Fitting a nanobody to a carph-isopro domain protein

An aspartate sits in a loop just past the end of a helix in the carph-isopro domain-containing protein from Hyphomicrobiales. Its short, negatively charged side chain can accept hydrogen bonds and pair with a positive charge. Together with the nearby helices, it formed the site for the nanobody described here. All structures and binding outcomes were predicted from computer models, not measured.

Target sequence: MDTVSDIFDALNGPAAIARALDVKPSTASEMKRRGAIPGEYWAQLVEHARSVGCEEISYELIARIHAKAKGRLPPSMMAEEMSA

Starting nanobody: DVQLVESGGGLVQAGGSLRVSCAASGRTSDISSMGWFRQAPGKEREFVAAIILSIGNTYYADSVKGRFTISRDSAKNTVYLQMNSLKPEDTAVYYCAAREPGSGGPLYDPNAYQYWGQGTQVTVSS

Predicted structure:
């Protein structure tokens, strides 16, 4: 699993993710199109993935996917962004 | 409009359990998620738990994970917070909150919620 689009596919698409994040469907579609999930939603996304048996979708995976897309995100900064 | 009424607060010993309830009335089709927040004297209101009503997903503050359970009775538009293994630091006024569909923002942010109850006091003695 290497991209935000792969996360969306594993979780049954933008509509399912919109319900899991409690956002508008267009907001979820835009996340997929841009290949970026705002850090404020990562806790909800991880919890949803666990509830449907997709436990490979973790904070670490999401952070690696976003770091790969940007080419330079350090793991320690991603941990701070996960804090409420 | 939507009205939220909390009940079930009280005094309980440390290590004990308590269940608080929040009944939603009015235009409940305007509610996508409900949550619990708490406020101790001299502190800011903090997130406790939330539930997305359509899918039943639940979310918890780290300080309460494993001890608190949010649930709903879909037939009555009521959410519950079961609080186990209570500690003196859980002492607070507990507020029920609800948000409209499409509000945006994360469930832990009190600014993402449009409707609030008046609160119910929970006091945990040592």
């Amino acid at each position: 699993m290497d991209t935000v689009s792969d996360i969306f596919d594993a979780l049954n698409g933008p509509a399912a993710i919109a319900r899991a994040l409690d956002v508008k469907p267009s907001t979820a579609s835009e996340m997929k199109r841009r290949g970026a999930i705002p850090g404020e939603y990562w806790a909800q996304l991880v919890e949803h993935a666990r509830s449907v048996g997709c436990e490979e979708i973790s904070y670490e995976l999401i952070a690696r996917i976003h770091a790969k897309a940007k080419g330079r995100l350090p793991p320690s900064m991603m941990a701070e962004e996960m804090s409420a | 409009d939507v009205q939220l009424v909390e009940s079930g607060g009280g005094l309980v010993q440390a290590g004990g359990s308590l269940r608080v309830s929040c009944a939603a009335s009015g235009r409940t089709s305007d509610i996508s998620s409900m949550g619990w927040f708490r406020q101790a004297p001299g502190k800011e209101r903090e997130f406790v738990a939330a539930i997305i009503l359509s899918i039943g997903n639940t979310y918890y503050a780290d300080s309460v994970k494993g001890r608190f359970t949010i649930s709903r009775d879909s037939a009555k538009n009521t959410v519950y917070l079961q609080m186990n293994s209570l500690k003196p630091e859980d002492t607070a006024v507990y507020y029920c909150a609800a948000r409209e569909p499409g509000s945006g923002g994360p469930l832990y942010d009190p600014n993402a919620y449009q409707y609030w109850g008046q609160g119910t006091q929970v006091t945990v003695s040592s």

Residues are numbered sequentially along each chain, not by an antibody scheme. In the starting model, the target's Asp22 met all three of the nanobody's binding loops. Ser32 and Ser33 in CDR1 hydrogen-bonded to it, Ile52 in CDR2 lay against it, and Arg99 in CDR3 paired with its charge. Elsewhere, CDR2 reached the target's Arg19, Ala20, Gln44, Glu47 and His48, while CDR3 ran past Glu40, Tyr41 and Gln44. Each variant was made from the best design so far, called the reference, and compared with it.

Changing the binder's Tyr59 to His, in CDR2, was predicted to be advantageous. The tyrosine had hydrogen-bonded to the backbone of the target's Ala20 and rested against Gln44 and Glu47. Histidine kept that packing but directed its hydrogen bond to Glu47, whose carboxylate may be a better-placed partner for the smaller ring. This variant became the reference.

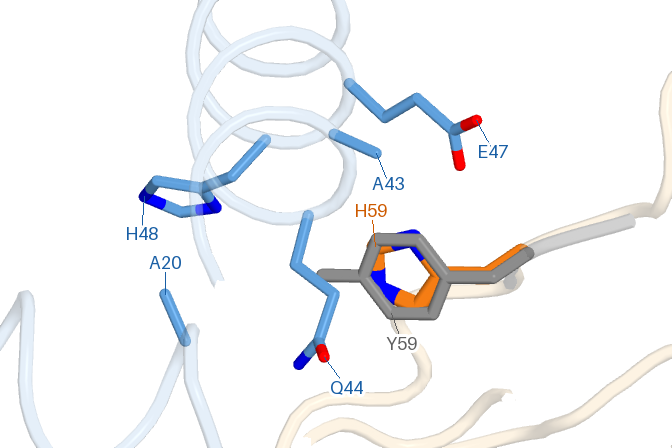
Tyr59 to His, with the old side chain in gray, the new one in orange, and target residues Ala20, Ala43, Gln44, Glu47 and His48 in blue. These views use one predicted model apiece and draw its polar contacts as dashes; some don't hold up in repeat predictions, and the text doesn't count them.

For Ser33 to Thr with Arg99 to Lys, the predicted effect was strongly negative. Both original binder residues had held the target's Asp22, the serine by a hydrogen bond and the arginine by a salt bridge and a bond to its backbone. Although the substitutions preserved the hydroxyl and the positive charge, the nanobody could no longer be placed reliably on the target. Neither was kept.

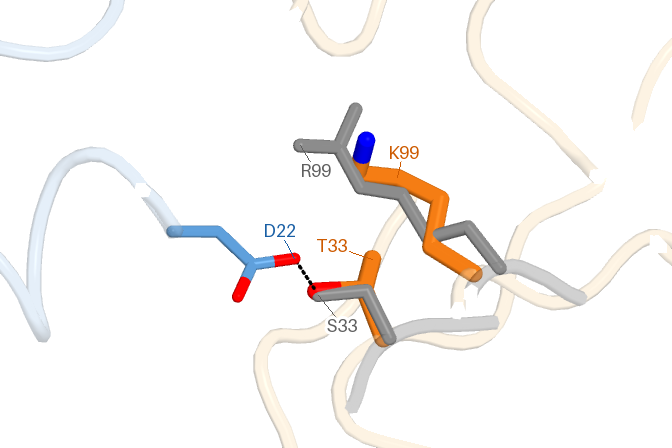
Arg99 to Lys and Ser33 to Thr beside the target's Asp22.

Combining His59 to Asn, Arg99 to Gln and Pro106 to Gln in the binder was expected to reduce affinity sharply. In the reference, these positions met the target's Gln44 and Glu47, Asp22, and Glu40, respectively. A neutral glutamine cannot replace a salt bridge, which may have mattered, but the variant's binding geometry was too uncertain to separate the causes.

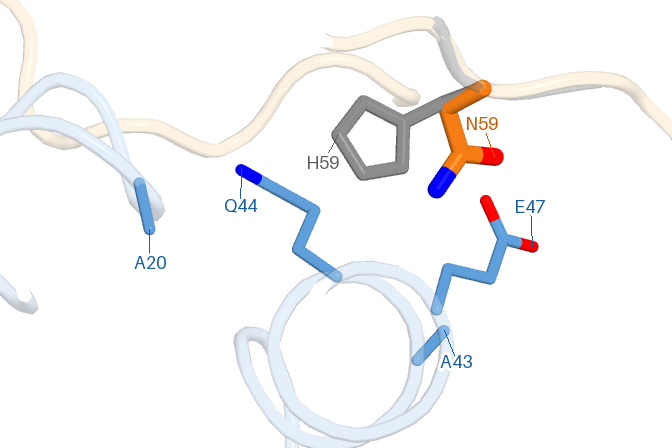
His59 to Asn, laid onto the earlier design's pose, near the target's Ala20, Gln44 and Glu47.

A variant carrying Asn57 to His, Gly102 to Met and Leu107 to His was predicted to be very damaging. The binder's Asn57 had hydrogen-bonded to the target's His48, Gly102 had grazed Lys24, and Leu107 had held Gln44 through packing and a backbone hydrogen bond. No dependable arrangement emerged. The new rings and the longer side chain may have been hard to accommodate.

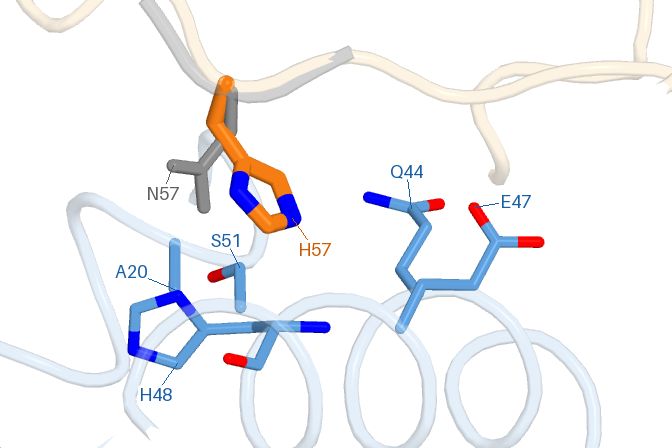
Asn57 to His, overlaid on the earlier pose, with the target's Glu47, His48 and Ser51.

With Arg99 to Lys, Pro106 to Tyr and Tyr108 to His, all in CDR3, the modelled interface deteriorated severely. Besides the arginine's hold on the target's Asp22, this altered the proline resting on Glu40 and a tyrosine that only brushed it. The complex was left ill-defined. Lysine at 99 was again a suspect, though losing the proline could also have loosened the loop.

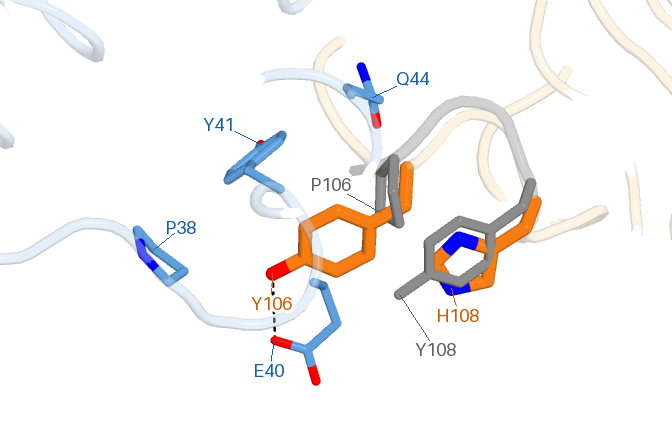
Pro106 to Tyr and Tyr108 to His near the target's Pro38, Glu40, Tyr41 and Gln44.

Arg99 to Lys, Leu107 to Lys and Tyr108 to Glu in the binder were together expected to hurt badly. The model gave no trustworthy picture of what replaced the old contacts with the target's Asp22, Gln44 and Glu40. Plausibly, a charged lysine was a poor substitute for leucine's packing, and the new glutamate was unwelcome near Glu40. The reference still carried only His59.

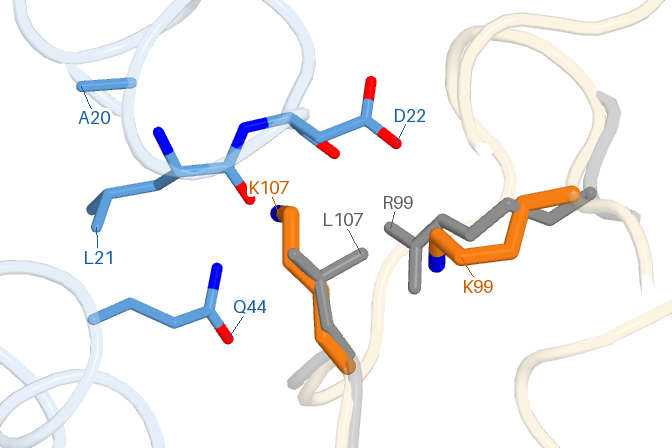
Leu107 to Lys and Arg99 to Lys, placed on the earlier pose, with the target's Asp22 and Gln44.

Glu100 to Thr with Pro110 to Ile, both in CDR3, was expected to enhance affinity. Neither position made lasting contact with the target, before or after. Elsewhere, the binder's Pro106 gained packing against the target's Tyr41, while His59 lost its contact with Gln44 and the binder's Lys65 lost a salt bridge to Glu47. These contacts do not readily explain the gain, which may reflect a change in the loop's shape or charge. Both substitutions entered the reference.

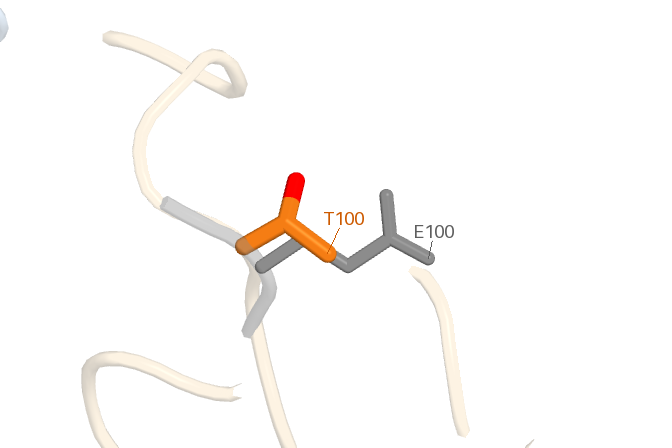
Glu100 to Thr, with no target residue close enough to be drawn.

The predicted effect of Ile55 to Tyr, Gly105 to Val and Pro106 to Trp was heavily negative. The binder's Ile55 had leaned on the target's Ala20, the backbone of Gly105 had bonded to Tyr41, and Pro106 had sat against Glu40 and Tyr41. Every replacement was bulkier, so crowding is a reasonable guess, but the variant found no convincing position on the target.

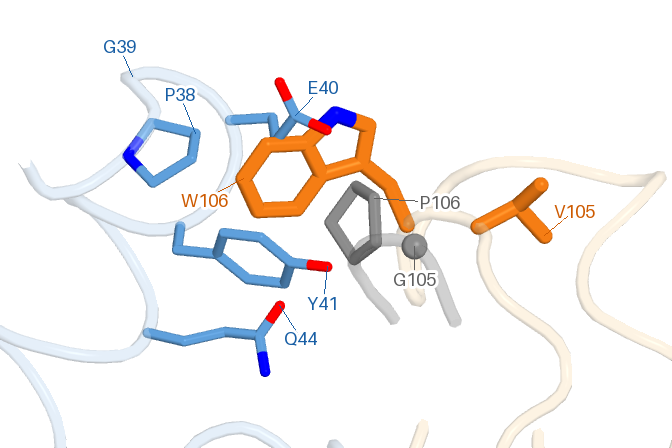
Pro106 to Trp and Gly105 to Val, laid onto the earlier pose, near the target's Glu40 and Tyr41.

On its own, the binder's Arg99 to His was predicted to be highly damaging. Arginine had engaged both the side chain and the backbone of the target's Asp22, and with histidine the binding mode became uncertain. Shorter and mostly neutral, histidine probably could not reproduce the reach and hydrogen bonding of arginine's charged guanidinium group.

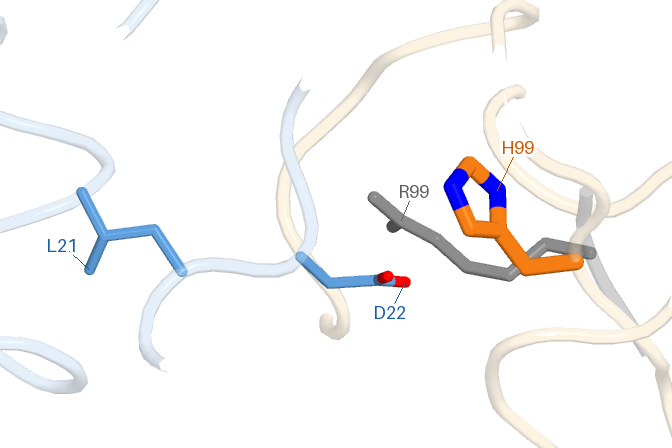
Arg99 to His, overlaid on the earlier pose, beside the target's Leu21 and Asp22.

Ser32 to Thr, Ile52 to Leu and Leu107 to Phe were jointly expected to reduce affinity greatly. The binder's Ser32 had hydrogen-bonded to the target's Asp22, Ile52 had fitted against Ala20 and Asp22, and Leu107 had met Gln44. Each position kept its polar or hydrophobic character, yet no reliable complex resulted, suggesting that shape mattered at one or more of them.

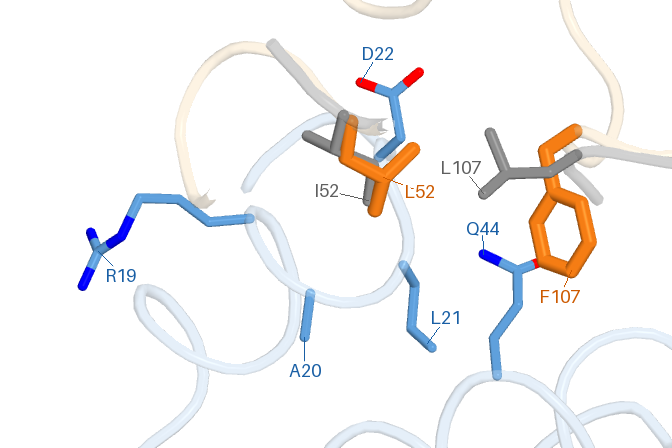
Ile52 to Leu and Leu107 to Phe, placed on the earlier pose, with the target's Ala20, Asp22 and Gln44.

After Asn57 to Thr in CDR2 and Gly104 to Val in CDR3, the modelled interface deteriorated markedly. The asparagine's hydrogen bond to the target's His48 disappeared, as did the glycine's faint contact with Tyr41, and neither replacement found a steady partner. The nanobody also shifted, and its His59 lost the bond to Glu47. Either substitution could have caused that movement.

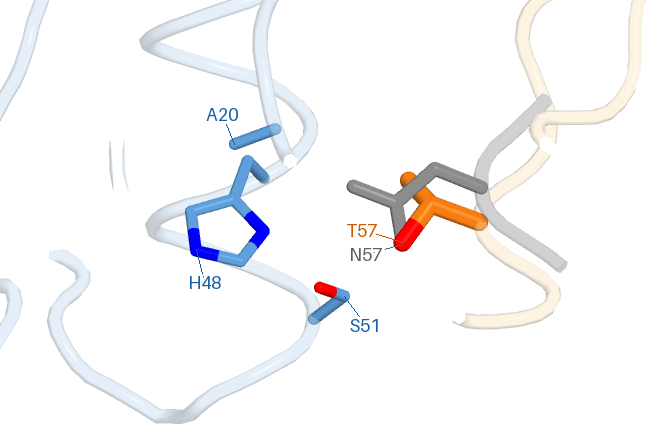
Asn57 to Thr near the target's Ala20, His48 and Ser51.

The single CDR3 substitution Leu107 to Met was expected to hurt considerably. Methionine kept the packing and backbone bond with the target's Gln44 and also reached Asp22. The binder's His59 regained contact with Gln44, while Pro106 lost its packing against Tyr41. This exchange does not clearly account for so large a drop, though a flexible, unbranched chain may support the loop less well than leucine.

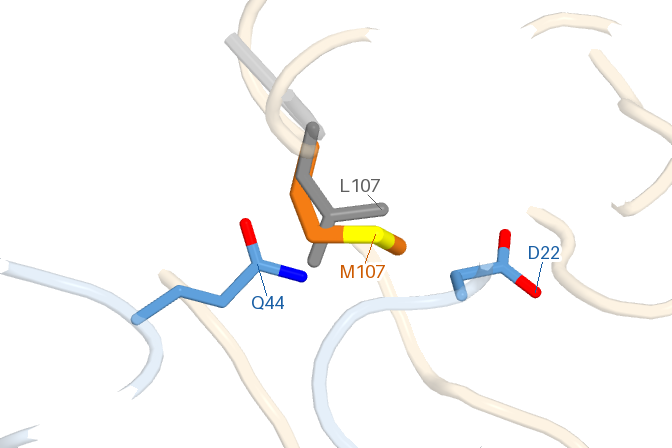
Leu107 to Met with the target's Asp22 and Gln44.

Ser32 to Tyr, Pro101 to Phe and Leu107 to Arg had a strongly negative predicted effect. The binder's serine had bonded to the target's Asp22, the proline had skimmed Val23 and Lys24, and the leucine had lain against Gln44. Larger residues may have overfilled these spaces, but the new contacts could not be modelled with any certainty.

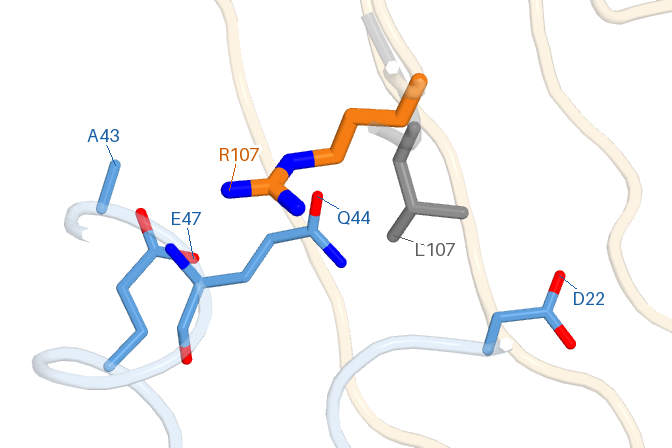
Leu107 to Arg, laid onto the earlier pose, near the target's Asp22, Ala43, Gln44 and Glu47.

Changing only the binder's Arg99 to Thr was expected to reduce affinity steeply. Threonine has neither the length nor the charge that arginine had used to hold the target's Asp22, a likely reason why this variant, like the histidine one, had no well-defined placement.

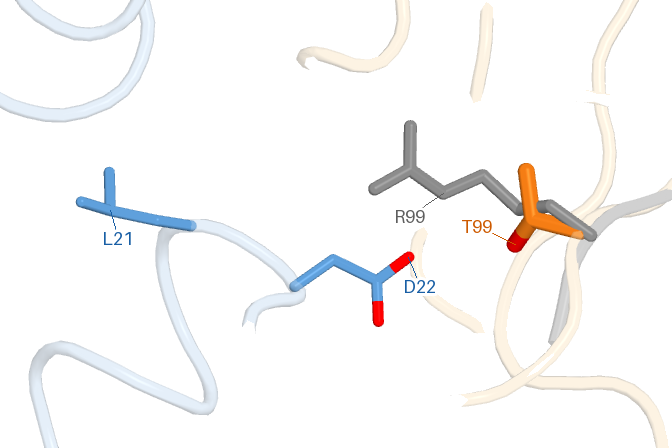
Arg99 to Thr, overlaid on the earlier pose, beside the target's Leu21 and Asp22.

The CDR3 pair Gly105 to Leu and Tyr108 to Phe was predicted to be severely damaging. The glycine's backbone hydrogen bond to the target's Tyr41 gave way to a glancing contact, and phenylalanine only brushed Glu40, against which Tyr108 had packed in this reference. The binder's Gly104 took over the bond to Tyr41 and Leu107 reached Asp22, but the rearrangement apparently did not compensate.

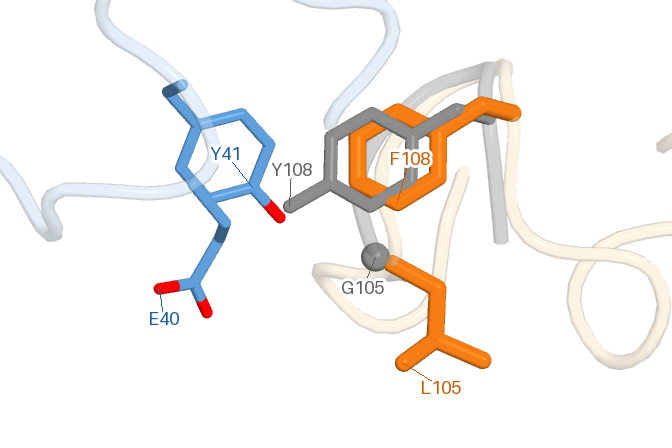
Gly105 to Leu and Tyr108 to Phe with the target's Glu40 and Tyr41.

Pro101 to Gln, also in CDR3, was predicted to be tolerated, with little change either way. Where proline had lightly touched the target's Val23 and Lys24, glutamine packed against Val23 and hydrogen-bonded to its backbone. The new bond may have been offset by the loss of proline's rigidity. The reference kept its proline.

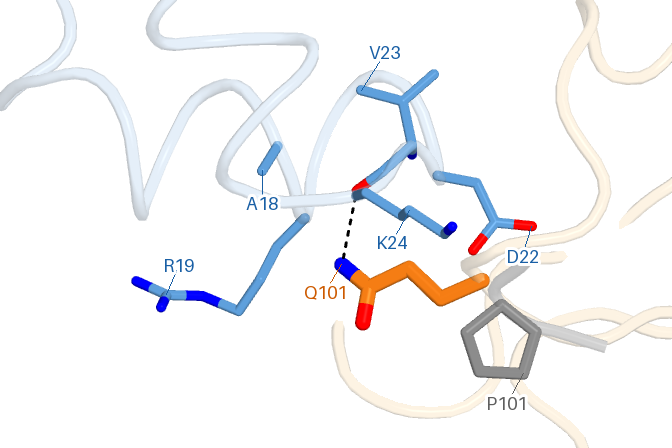
Pro101 to Gln near the target's Asp22, Val23 and Lys24.

Ser33 to Lys in CDR1 was expected to hurt a great deal. The serine had hydrogen-bonded to the target's Asp22, and with lysine no credible complex was found. Opposite charges attract, but a long side chain probably had little room where a small hydroxyl already reached the aspartate, especially with the binder's Arg99 sharing that partner.

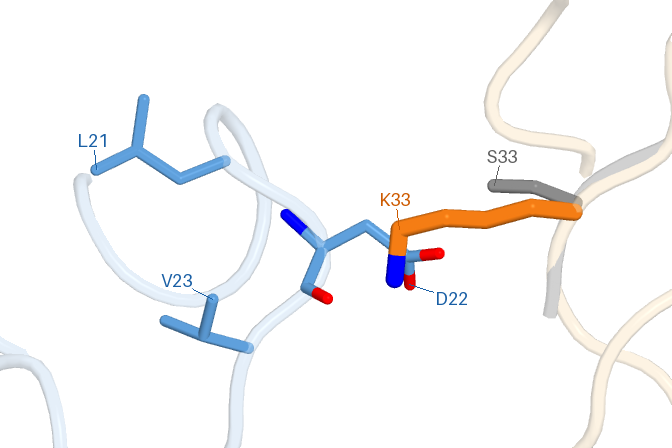
Ser33 to Lys, placed on the earlier pose, with the target's Leu21, Asp22 and Val23.

With Ser54 to Asp in CDR2, plus Gly102 to Asp and Asn111 to Arg in CDR3, the modelled interface improved. Ser54 had lacked a steady partner, whereas Asp54 formed a salt bridge with the target's Arg19. Asp102 only grazed the target's Lys24, as glycine had, and position 111 still made no lasting contact. The binder's Pro101 also settled against Val23 and Lys24, and Leu107 against Asp22. The salt bridge is the most direct explanation, although it was never tested alone. All three substitutions were kept.

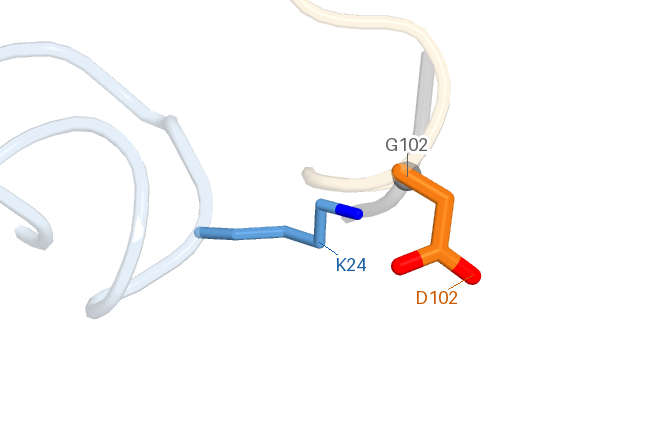
Gly102 to Asp beside the target's Lys24.

That variant was the best design overall, with a predicted interface far better than the starting one. It carried Ser54 to Asp, Tyr59 to His, Glu100 to Thr, Gly102 to Asp, Pro110 to Ile and Asn111 to Arg, and its complex was modelled with confidence.

Final nanobody: DVQLVESGGGLVQAGGSLRVSCAASGRTSDISSMGWFRQAPGKEREFVAAIILDIGNTHYADSVKGRFTISRDSAKNTVYLQMNSLKPEDTAVYYCAARTPDSGGPLYDIRAYQYWGQGTQVTVSS

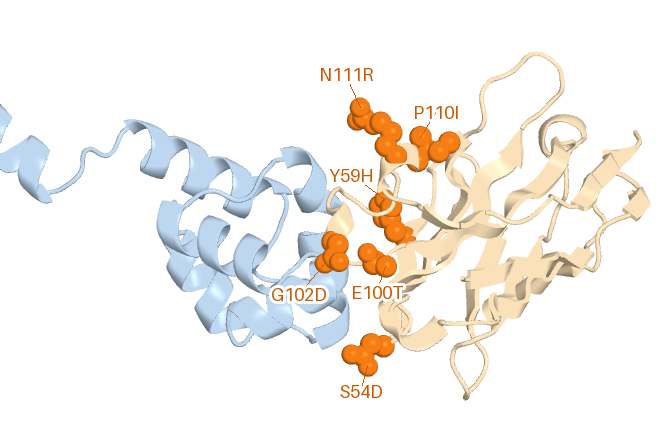
The whole final complex, with the target in pale blue, the binder in pale orange and the side chains that differ from the start as orange spheres.

The predictions favored a binder that enclosed the target's Asp22 with arginine at 99, small serines at 32 and 33, and isoleucine at 52. Single substitutions supported Arg99 and Ser33, and likewise Leu107 against the target's Gln44. Evidence from combined changes was less direct, but favored keeping the binder's Gly105 and Pro106 beside Tyr41 and Glu40, and Asn57 opposite His48.

Around that core, the models preferred complementary polar partners: histidine at 59 for the target's Glu47 and, probably, aspartate at 54 for Arg19. CDR3 positions with little or no target contact, namely 100, 102, 110 and 111, also offered room for change. The predictions argued against replacing Arg99, adding bulk around the target's Asp22 or at the binder's Gly104 to Pro106, and assuming that a similar side chain could stand in for Leu107.